The target was a RelE/StbE family addiction module toxin from Eubacteriales.

Target sequence: MRFKVRINPVAIADMQEIKAYITEDNPEAAEKMGTAIYSKIEKLADFPEMGVSLGAKINIKTDYHFLVCGVYLIFYKIEGEFVSVYRILNGVRDYLSILFSDELSKDLKSNYLQPSQMWRLSRSPGMSAEPMAERSPAT

Starting nanobody, numbered sequentially rather than by an antibody scheme: QVQLQESGGGLVQAGGSLRLSCKASGIILSLADVTWYRQAPGKERELVALILDSGSTGTVDSVKGRFTISRDNVQNTVYLEMNNLKPEDTAVYYCNAFLLDTSADYWGQGTQVTVSS

Predicted structure:
């Protein structure tokens, strides 16, 4: 059975933040990381259970799974016929505090995006922004 | 120079077993996502199994419980253990390695698996 992958806008914001961070030093590396993250997310349609079960790993009751992409962890859940991506976080962060916070539960959106929309949003703004601020500071 | 070499294919009777190997040179497979695909005559290439650089694995429903993907980091080789083979598994099997740091795909030449009834 092939699952329907959907992306919470919170995870879109995570991807944009990651891309902006990497772009400061190496725009080409930011593109490659974005491509790599997208590639792993797309595999979830065919292999939804391939990620590490967070509950099994830390011996707590949770439905989170994650994939590893470089230093980043892609957190998702299997929800009926959907695979829902919730966060993309650097693995050195206190991601347990983030994932189980009341703040996250309030920030999650009900209007999911498809992987193709995530790809366009994560690539386009950083790549097309160069001519935006051509104005002098006195304007 | 990057090369992937599949081996271990052949002719086997239904119910039999084969182990395919994908040996790499020029890259380290523990740093790649490695996928087995297969293509039967007149059909599109389809996914079979995947092992991520992290060691996480997946198999498609049609082969779940019969096929196991694994990696030997010392031999720089990914395996596909195929048990209880069926005539429907007859295909050319390809390995693909996707390297995160270069965003490059590499393909092997394929190995033929033929399952007779």
């Amino acid at each position: 059975m092939r699952f329907k992958v959907r992306i919470n806008p919170v995870a879109i914001a995570d991807m944009q933040e990651i891309k902006a961070y990497i772009t400061e030093d190496n725009p080409e590396a930011a593109e490659k990381m974005g491509t790599a993250i997208y590639s792993k997310i797309e595999k979830l349609a065919d292999f939804p259970e391939m990620g590490v079960s967070l509950g099994a790993k830390i011996n707590i009751k949770t439905d989170y799974h994650f994939l590893v992409c470089g230093v980043y962890l892609i957190f998702y859940k299997i929800e009926g016929e959907f695979v829902s991506v919730y966060r993309i976080l650097n693995g050195v962060r206190d991601y347990l505090s983030i994932l189980f916070s009341d703040e996250l539960s309030k920030d999650l959106k009900s209007n999911y995006l498809q992987p193709s929309q995530m790809w366009r949003l994560s690539r386009s703004p950083g790549m097309s922004a160069e001519p935006m601020a051509e104005r002098s500071p006195a304007t | 120079q990057v090369q992937l070499q599949e081996s271990g294919g052949g002719l086997v009777q239904a119910g039999g077993s084969l182990r395919l190997s994908c040996k790499a040179s020029g890259i380290i497979l523990s740093l790649a996502d490695v996928t087995w695909y297969r293509q039967a005559p007149g059909k599109e290439r389809e996914l079979v199994a995947l092992i991520l650089d992290s060691g996480s694995t997946g198999t498609v429903d049609s082969v779940k419980g019969r096929f196991t993907i694994s990696r030997d980091n010392v031999q720089n080789t990914v395996y596909l253990e195929m048990n209880n083979l069926k005539p429907e598994d007859t295909a050319v099997y390809y390995c693909n390695a996707f390297l995160l740091d270069t965003s490059a795909d590499y393909w092997g030449q394929g190995t033929q698996v033929t399952v007779s009834s």

All structures and binding changes described here were predicted by computation, and none was measured.

## Mutant 1: p.Asp33His

The first mutation put histidine in place of Asp33, a residue in the binder's CDR1 that formed a salt bridge with target Lys40. By prediction, p.Asp33His likely disfavored complex formation, and heavily, so the starting design remained the running best. No reliable bound structure emerged. Histidine is mostly uncharged at neutral pH and was presumably a poor substitute for a carboxylate facing a lysine.

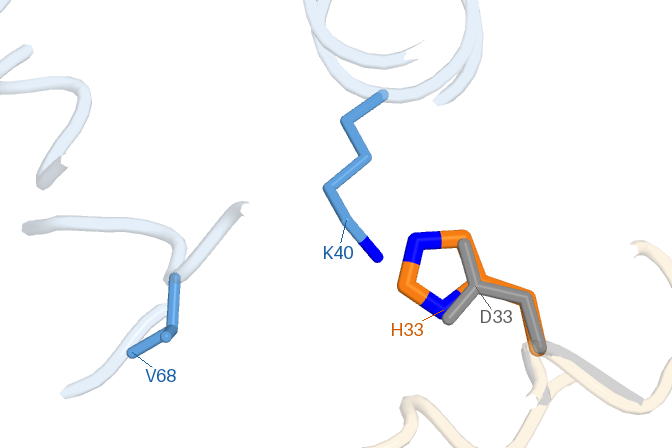
The p.Asp33His mutant laid onto the earlier pose, with the old side chain in gray, the new one in orange, and target Lys40 and Val68 in blue. Only one of the repeated predictions is pictured each time, with dashes for its possible hydrogen bonds; the text goes by what most predictions agree on, which may be fewer bonds.

## Mutant 2: p.Thr59Phe

Binder Thr59, in CDR2, only grazed target Phe47. When p.Thr59Phe was introduced, predicted binding improved, and this mutant became the running best. The new ring also only grazed Phe47, while binder Ser54 stopped packing against target Val68. The contacts did not explain the gain.

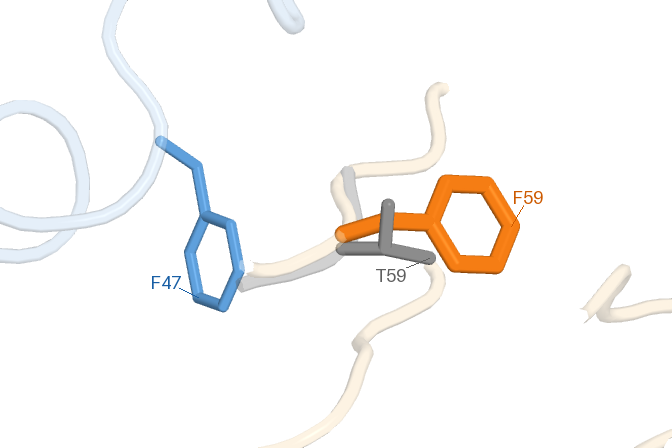
The p.Thr59Phe mutation beside target Phe47.

## Mutant 3: p.Phe98Gln/p.Leu100Gln

Two CDR3 residues became glutamine: Phe98, which rested against target Ser39, and Leu100, which rested against target Ala36. Our calculations indicated that the pair strongly disfavored complex formation, and it was dropped. The binder could not be placed with confidence. Flexible, polar side chains may have covered this helical surface less well than hydrophobic ones, though either mutation could have been responsible.

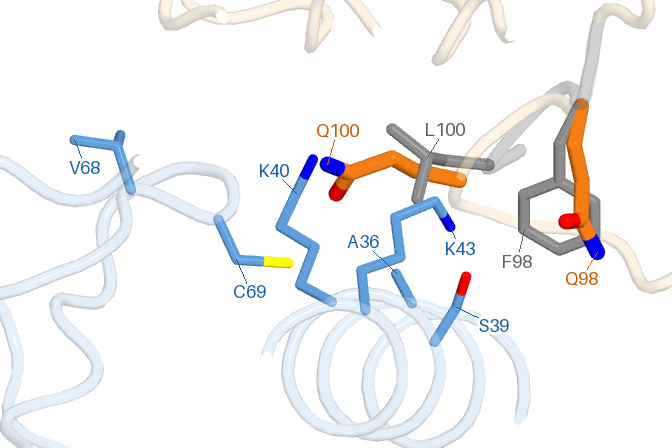
The p.Phe98Gln/p.Leu100Gln mutant laid onto the earlier pose, near target Ala36, Ser39, Lys40 and Lys43.

## Mutant 4: p.Asp33Ser/p.Leu100Arg

In the running best, binder Asp33 formed salt bridges with target Lys40 and Lys43, and binder Leu100 lay against target Ala36. Against that design, p.Asp33Ser/p.Leu100Arg was predicted to make a far poorer binder and was discarded. It gave no trustworthy complex. Removing an acid and adding arginine both made the binder more positive, which plausibly suited this lysine-bearing surface badly.

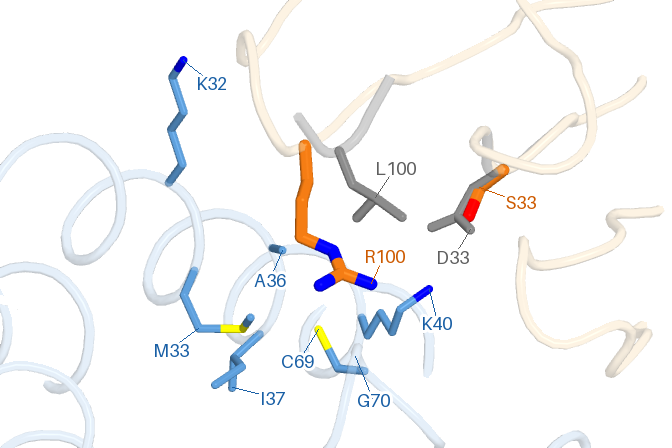
The p.Asp33Ser/p.Leu100Arg mutant laid onto the earlier pose, near target Lys32, Ala36 and Lys40.

## Mutant 5: p.Asp53Tyr

Asp53, in CDR2, was the binder's other salt-bridge partner for target Lys40. As modelled, p.Asp53Tyr probably impaired binding severely, and it was not kept. Its position on the target was uncertain. Tyrosine removed the charge and added bulk, and the result suggested that Lys40 was best served by having both aspartates nearby.

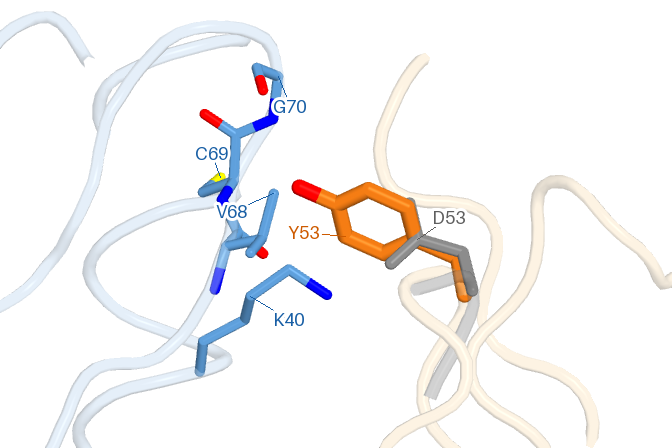
The p.Asp53Tyr mutant laid onto the earlier pose, near target Lys40, Val68, Cys69 and Gly70.

## Mutant 6: p.Ser54Thr

This mutation added a methyl group to CDR2 Ser54, which lightly touched Val68 on a target strand. The prediction was that p.Ser54Thr likely disfavored complex formation, so serine stayed.

Yet Thr54 packed against Val68, binder Phe98 gained contact with target Ala36, and binder Ser103 lay against target Lys32 and hydrogen bonded to its backbone. These additions did not account for the decline, a reminder that more contacts need not mean a better design.

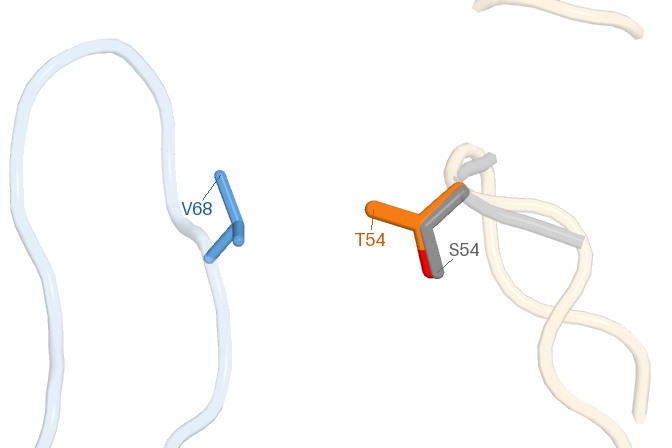
The p.Ser54Thr mutation beside target Val68, with the old binder laid onto the new pose.

## Mutant 7: p.Ser56Asn

Binder Ser56, also in CDR2, made only glancing contact with Met50 in a target loop. With p.Ser56Asn introduced, computed binding stayed about the same, and the running best was retained. The longer Asn56 formed a hydrogen bond to the Met50 backbone. That bond may only have repaid the cost of taking both polar groups away from water.

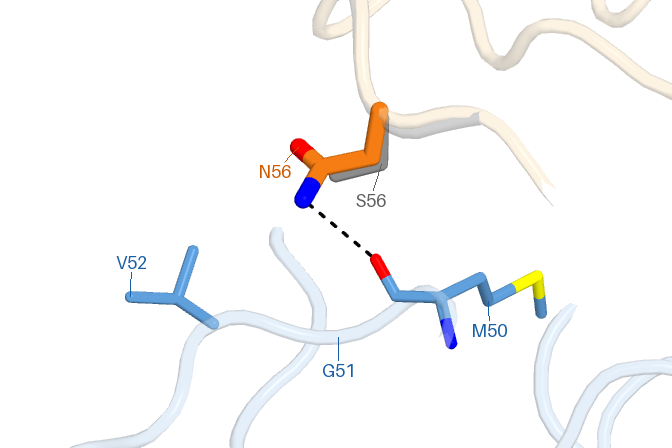
The p.Ser56Asn mutation with target Met50, Gly51 and Val52.

## Mutant 8: p.Asp33Phe/p.Gly58Phe

Phenylalanine replaced both binder Asp33, the partner of target Lys40 and Lys43, and CDR2 Gly58, which skimmed target Phe47 and Met50. Our calculations indicated that the pair greatly disfavored complex formation, and it was set aside. No dependable structure resulted. Losing the salt bridges could have been enough, although a ring where glycine had no side chain may also have caused crowding.

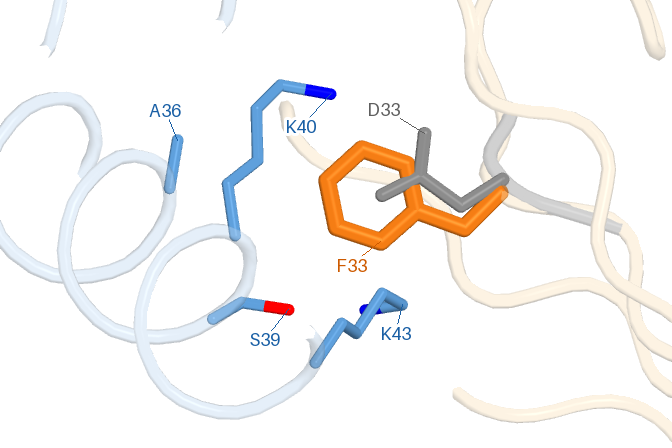
The p.Asp33Phe mutation laid onto the earlier pose, near target Ala36, Ser39, Lys40 and Lys43.

## Mutant 9: p.Leu52Asp/p.Phe59Ile

In CDR2, Leu52 packed against target Lys43 and Met50, while Phe59 brushed target Phe47. Against the running best, p.Leu52Asp/p.Phe59Ile was predicted to leave binding essentially unchanged, and it was not adopted.

Asp52 kept the Met50 contact and formed a salt bridge with target Lys40, while Ile59 still only brushed Phe47. Binder Ser54 and Ser56 settled against target Val68 and Met50, respectively. The new charge pair may have offset the lost packing against Lys43, but the two mutations were not tested separately.

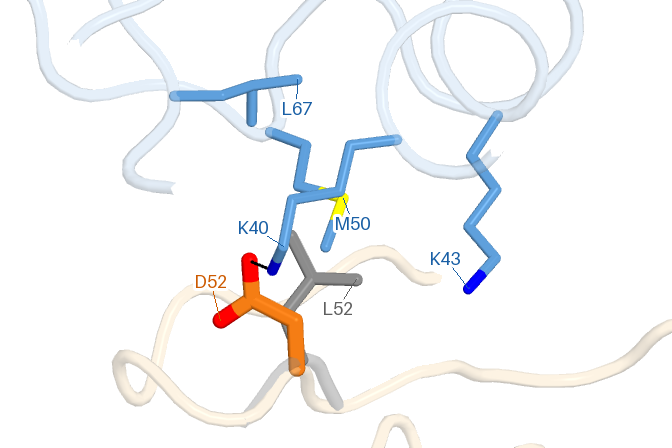
The p.Leu52Asp mutation among target Lys40, Lys43, Met50 and Leu67.

## Mutant 10: p.Gly58Ser/p.Leu100Tyr

This mutant enlarged binder Gly58, just in reach of target Phe47 and Met50, and binder Leu100, which sat against target Ala36. In the prediction, the pair likely disfavored complex formation by a wide margin, and neither mutation was kept. The binding arrangement was unresolved. One or both sites may have lacked room for a larger side chain bearing a hydroxyl.

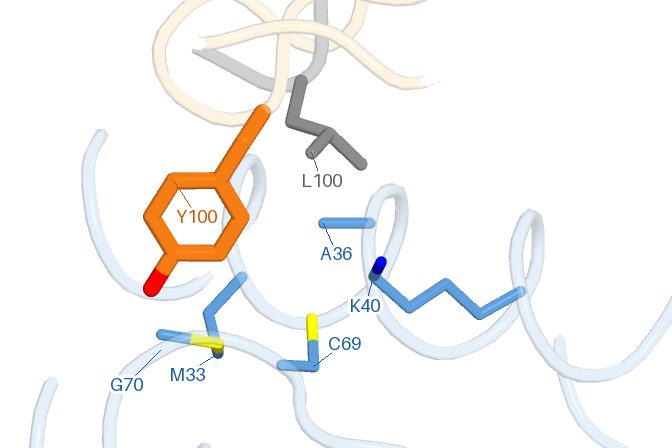
The p.Leu100Tyr mutation near target Met33, Ala36 and Lys40.

## Mutant 11: p.Leu52Asn/p.Ser56Ile

Binder Leu52 lay against target Lys43 and Met50, and binder Ser56 grazed Met50. Once p.Leu52Asn/p.Ser56Ile was introduced, predicted binding weakened sharply, and the running best stood. There were no reliable contacts to inspect. Asparagine gave up leucine's hydrophobic surface without offering aspartate's charge, which might explain the contrast with mutant 9, though the branched Ile56 could also have been at fault.

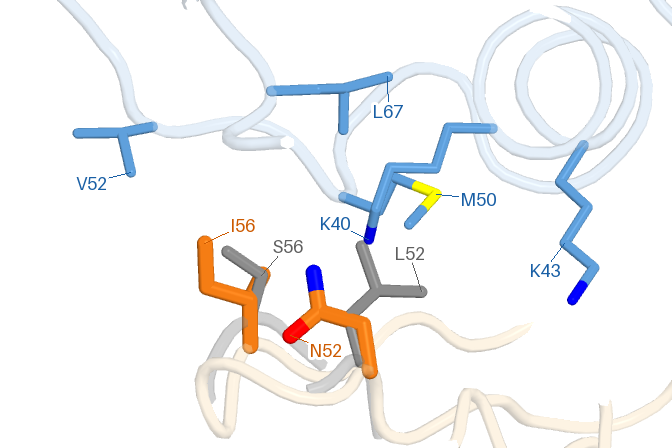
The p.Leu52Asn/p.Ser56Ile mutations near target Lys40, Lys43, Met50 and Val52.

## Mutant 12: p.Leu52Ala/p.Ser103Asp

Here binder Leu52, which contacted target Lys43 and Met50, was cut back to alanine, and CDR3 Ser103, which skimmed target Thr35, became aspartate. Our calculations indicated that the combination strongly disfavored complex formation, and it was dropped. No convincing complex emerged. Alanine may have left a gap over Met50, or Asp103 may have been costly to shield from water.

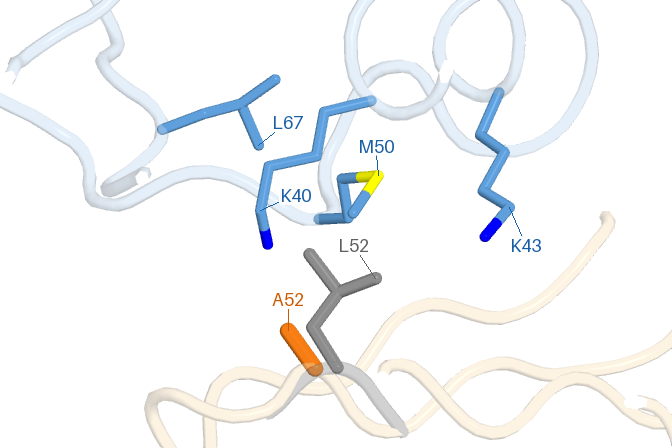
The p.Leu52Ala mutation with target Lys40, Lys43, Met50 and Leu67.

## Mutant 13: p.Phe98Tyr/p.Asp101Gly

In CDR3, Phe98 packed against target Ser39, and Asp101 lightly touched target Lys32. Compared with the running best, p.Phe98Tyr/p.Asp101Gly was predicted to give a poorer binder and was not carried forward. Tyr98 kept the Ser39 contact, and the Gly101 backbone hydrogen bonded to Lys32. Glycine may have loosened the loop or removed a helpful negative charge, but the pair did not isolate its effect.

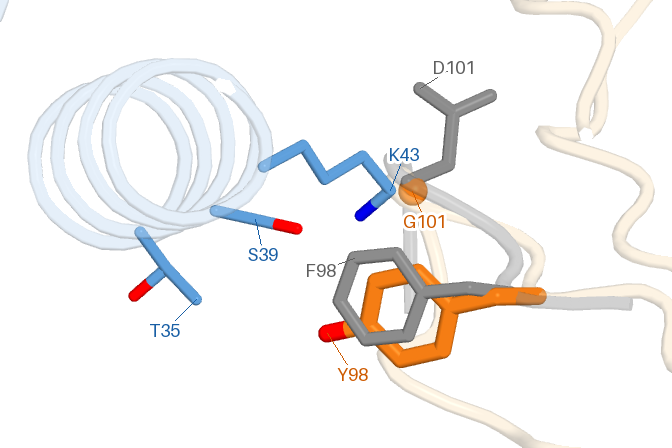
The p.Phe98Tyr/p.Asp101Gly mutations with target Thr35, Ser39 and Lys43.

## Mutant 14: p.Leu52Ser/p.Leu100Glu

Two binder leucines turned polar: Leu52, against target Lys43 and Met50, and Leu100, against target Ala36. As computed, p.Leu52Ser/p.Leu100Glu probably impaired binding greatly, so both leucines stayed. The mutant had no well-defined place on the target. Extra negative charge apparently could not make up for the lost hydrophobic packing, even near lysines.

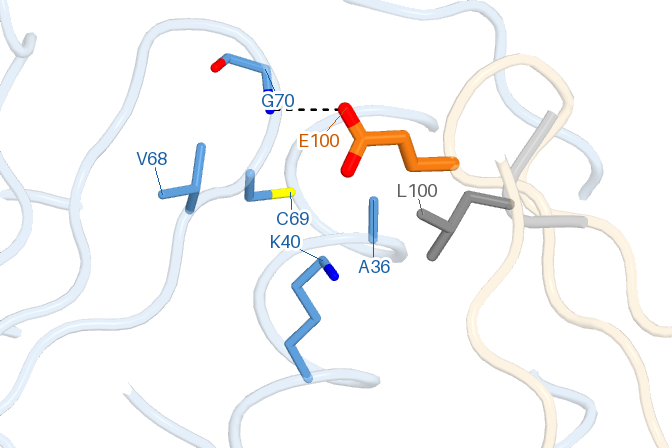
The p.Leu100Glu mutation near target Ala36, Lys40 and Val68.

## Mutant 15: p.Ser54Phe/p.Gly58Leu

Large hydrophobic residues replaced binder Ser54, which grazed target Val68, and binder Gly58, which grazed target Phe47 and Met50. By prediction, the pair likely disfavored complex formation strongly, and it was discarded. The modelled complex was too uncertain to interpret. A light contact need not mean spare room, and either side chain may have crowded the interface or distorted CDR2.

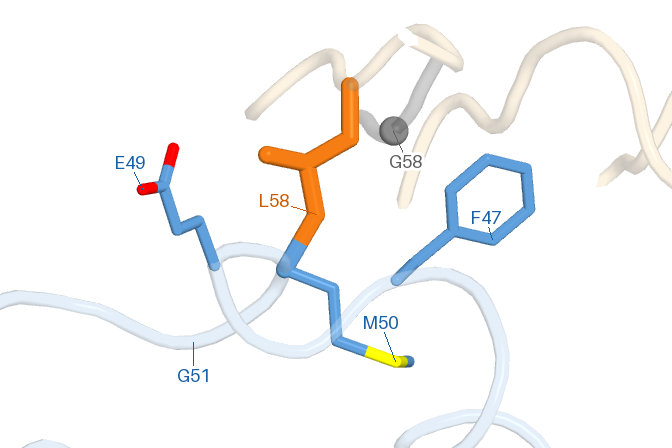
The p.Gly58Leu mutation beside target Phe47, Glu49, Met50 and Gly51.

## Mutant 16: p.Ser56Asn/p.Ser103Ala

Binder Ser56 and Ser103 made marginal contact with target Met50 and Thr35, respectively. When p.Ser56Asn/p.Ser103Ala was introduced, predicted binding improved, and both mutations joined p.Thr59Phe in the running best.

Asn56 again hydrogen bonded to the Met50 backbone, and Ala103 packed against target Lys32 and Thr35. Because p.Ser56Asn alone had been neutral on the same background, p.Ser103Ala appeared to make the difference, by itself or in concert with Asn56. A methyl group may have suited the nonpolar parts of those target side chains better than a hydroxyl.

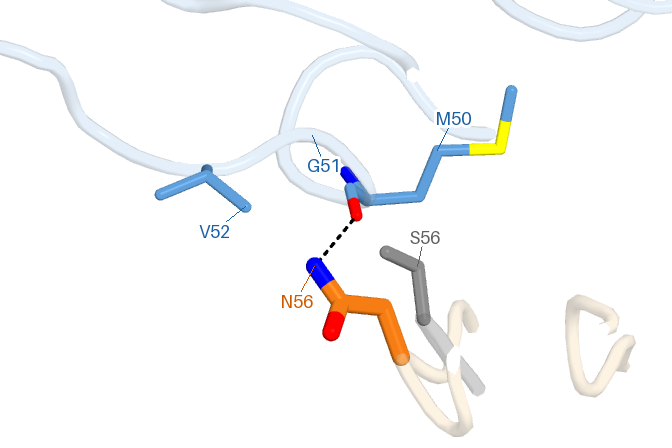
The p.Ser56Asn mutation beside target Met50, Gly51 and Val52.

## Mutant 17: p.Leu99Ala

Binder Leu99, in CDR3, had no consistent contact with the target. As modelled, p.Leu99Ala probably improved binding, and it entered the running best. Ala99 made no lasting contact either, so the interface offered no direct explanation. The smaller residue may have helped the loop position its neighbors.

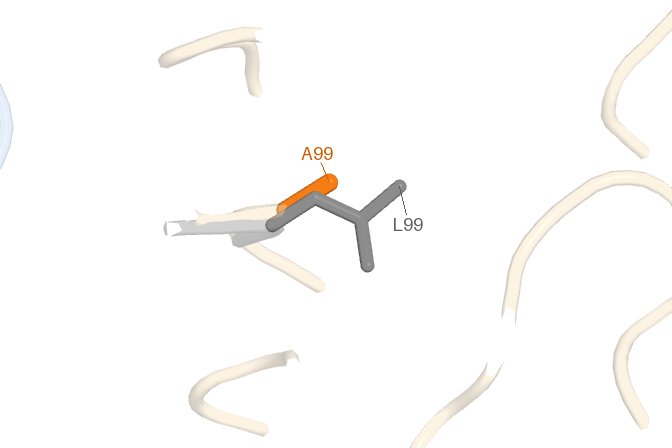
The p.Leu99Ala mutation, with no target residue close enough to be drawn.

## Mutant 18: p.Leu50Ile/p.Phe98Tyr

CDR2 Leu50 packed against target Lys43, Phe47 and Met50, while CDR3 Phe98 now lay across target Thr35, Ala36 and Ser39. Our calculations indicated that p.Leu50Ile/p.Phe98Tyr favored complex formation, and both mutations were kept.

Ile50 retained Lys43 and Phe47, Tyr98 retained only Ser39, and binder Ala103 lost its packing against target Lys32. However, binder Asp33 regained a salt bridge with Lys43, and framework Lys64 formed one with target Glu49. A small shift in fit may have traded packing for better charge pairing. Neither mutation could be credited alone, particularly as Tyr98 had also appeared in the less favorable mutant 13.

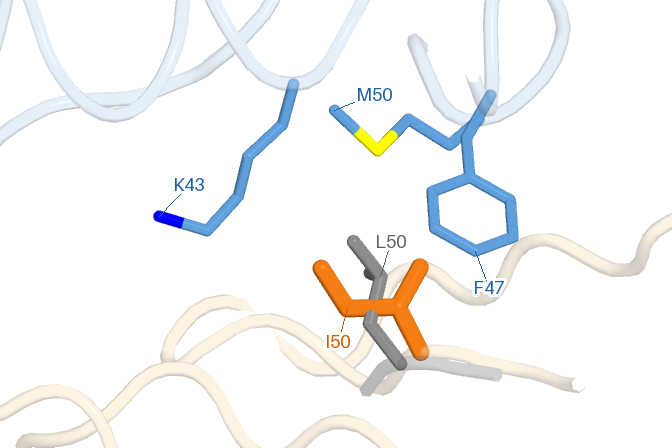
The p.Leu50Ile mutation with target Lys43, Phe47 and Met50.

## What the target wanted

The best design overall was mutant 18, carrying p.Leu50Ile/p.Ser56Asn/p.Thr59Phe/p.Phe98Tyr/p.Leu99Ala/p.Ser103Ala. It was predicted to bind far better than the starting nanobody, and its interface was modelled with confidence.

Final sequence: QVQLQESGGGLVQAGGSLRLSCKASGIILSLADVTWYRQAPGKERELVAIILDSGNTGFVDSVKGRFTISRDNVQNTVYLEMNNLKPEDTAVYYCNAYALDTAADYWGQGTQVTVSS

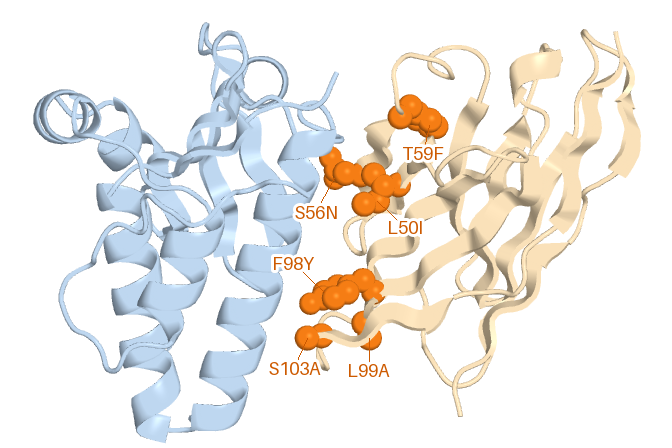
The whole final complex, with the target in pale blue, the binder in pale orange, and side chains that differ from the start as orange spheres.

The predictions favored acids facing the target's helical lysines, with binder Asp33 pairing with Lys40 and Lys43, and binder Asp53 with Lys40. They also favored hydrophobic cover for the adjoining target loop: binder Leu47, Ile50 and Val60 on Phe47, and binder Leu52 on Met50. Binder Asn56 added a hydrogen bond to that loop's backbone, though it was neutral alone, and binder Lys64 paired with target Glu49.

In CDR3, the favored arrangement was an aromatic residue at position 98 against target Ser39, leucine at 100 against target Ala36 and Lys40, and alanine at 103 against target Thr35. Binder Phe59 and Ala99 each improved predicted binding for reasons their contacts did not reveal.

The predictions argued against removing the binder's acids at 33 or 53, and against enlarging its Ser54. Every mutant that replaced binder Gly58 or Leu100, or made Leu52 smaller or polar without supplying a negative charge, also fared much worse, although each carried a second mutation. The safest course they suggested was to preserve the salt bridges and hydrophobic packing, and to make modest changes around them.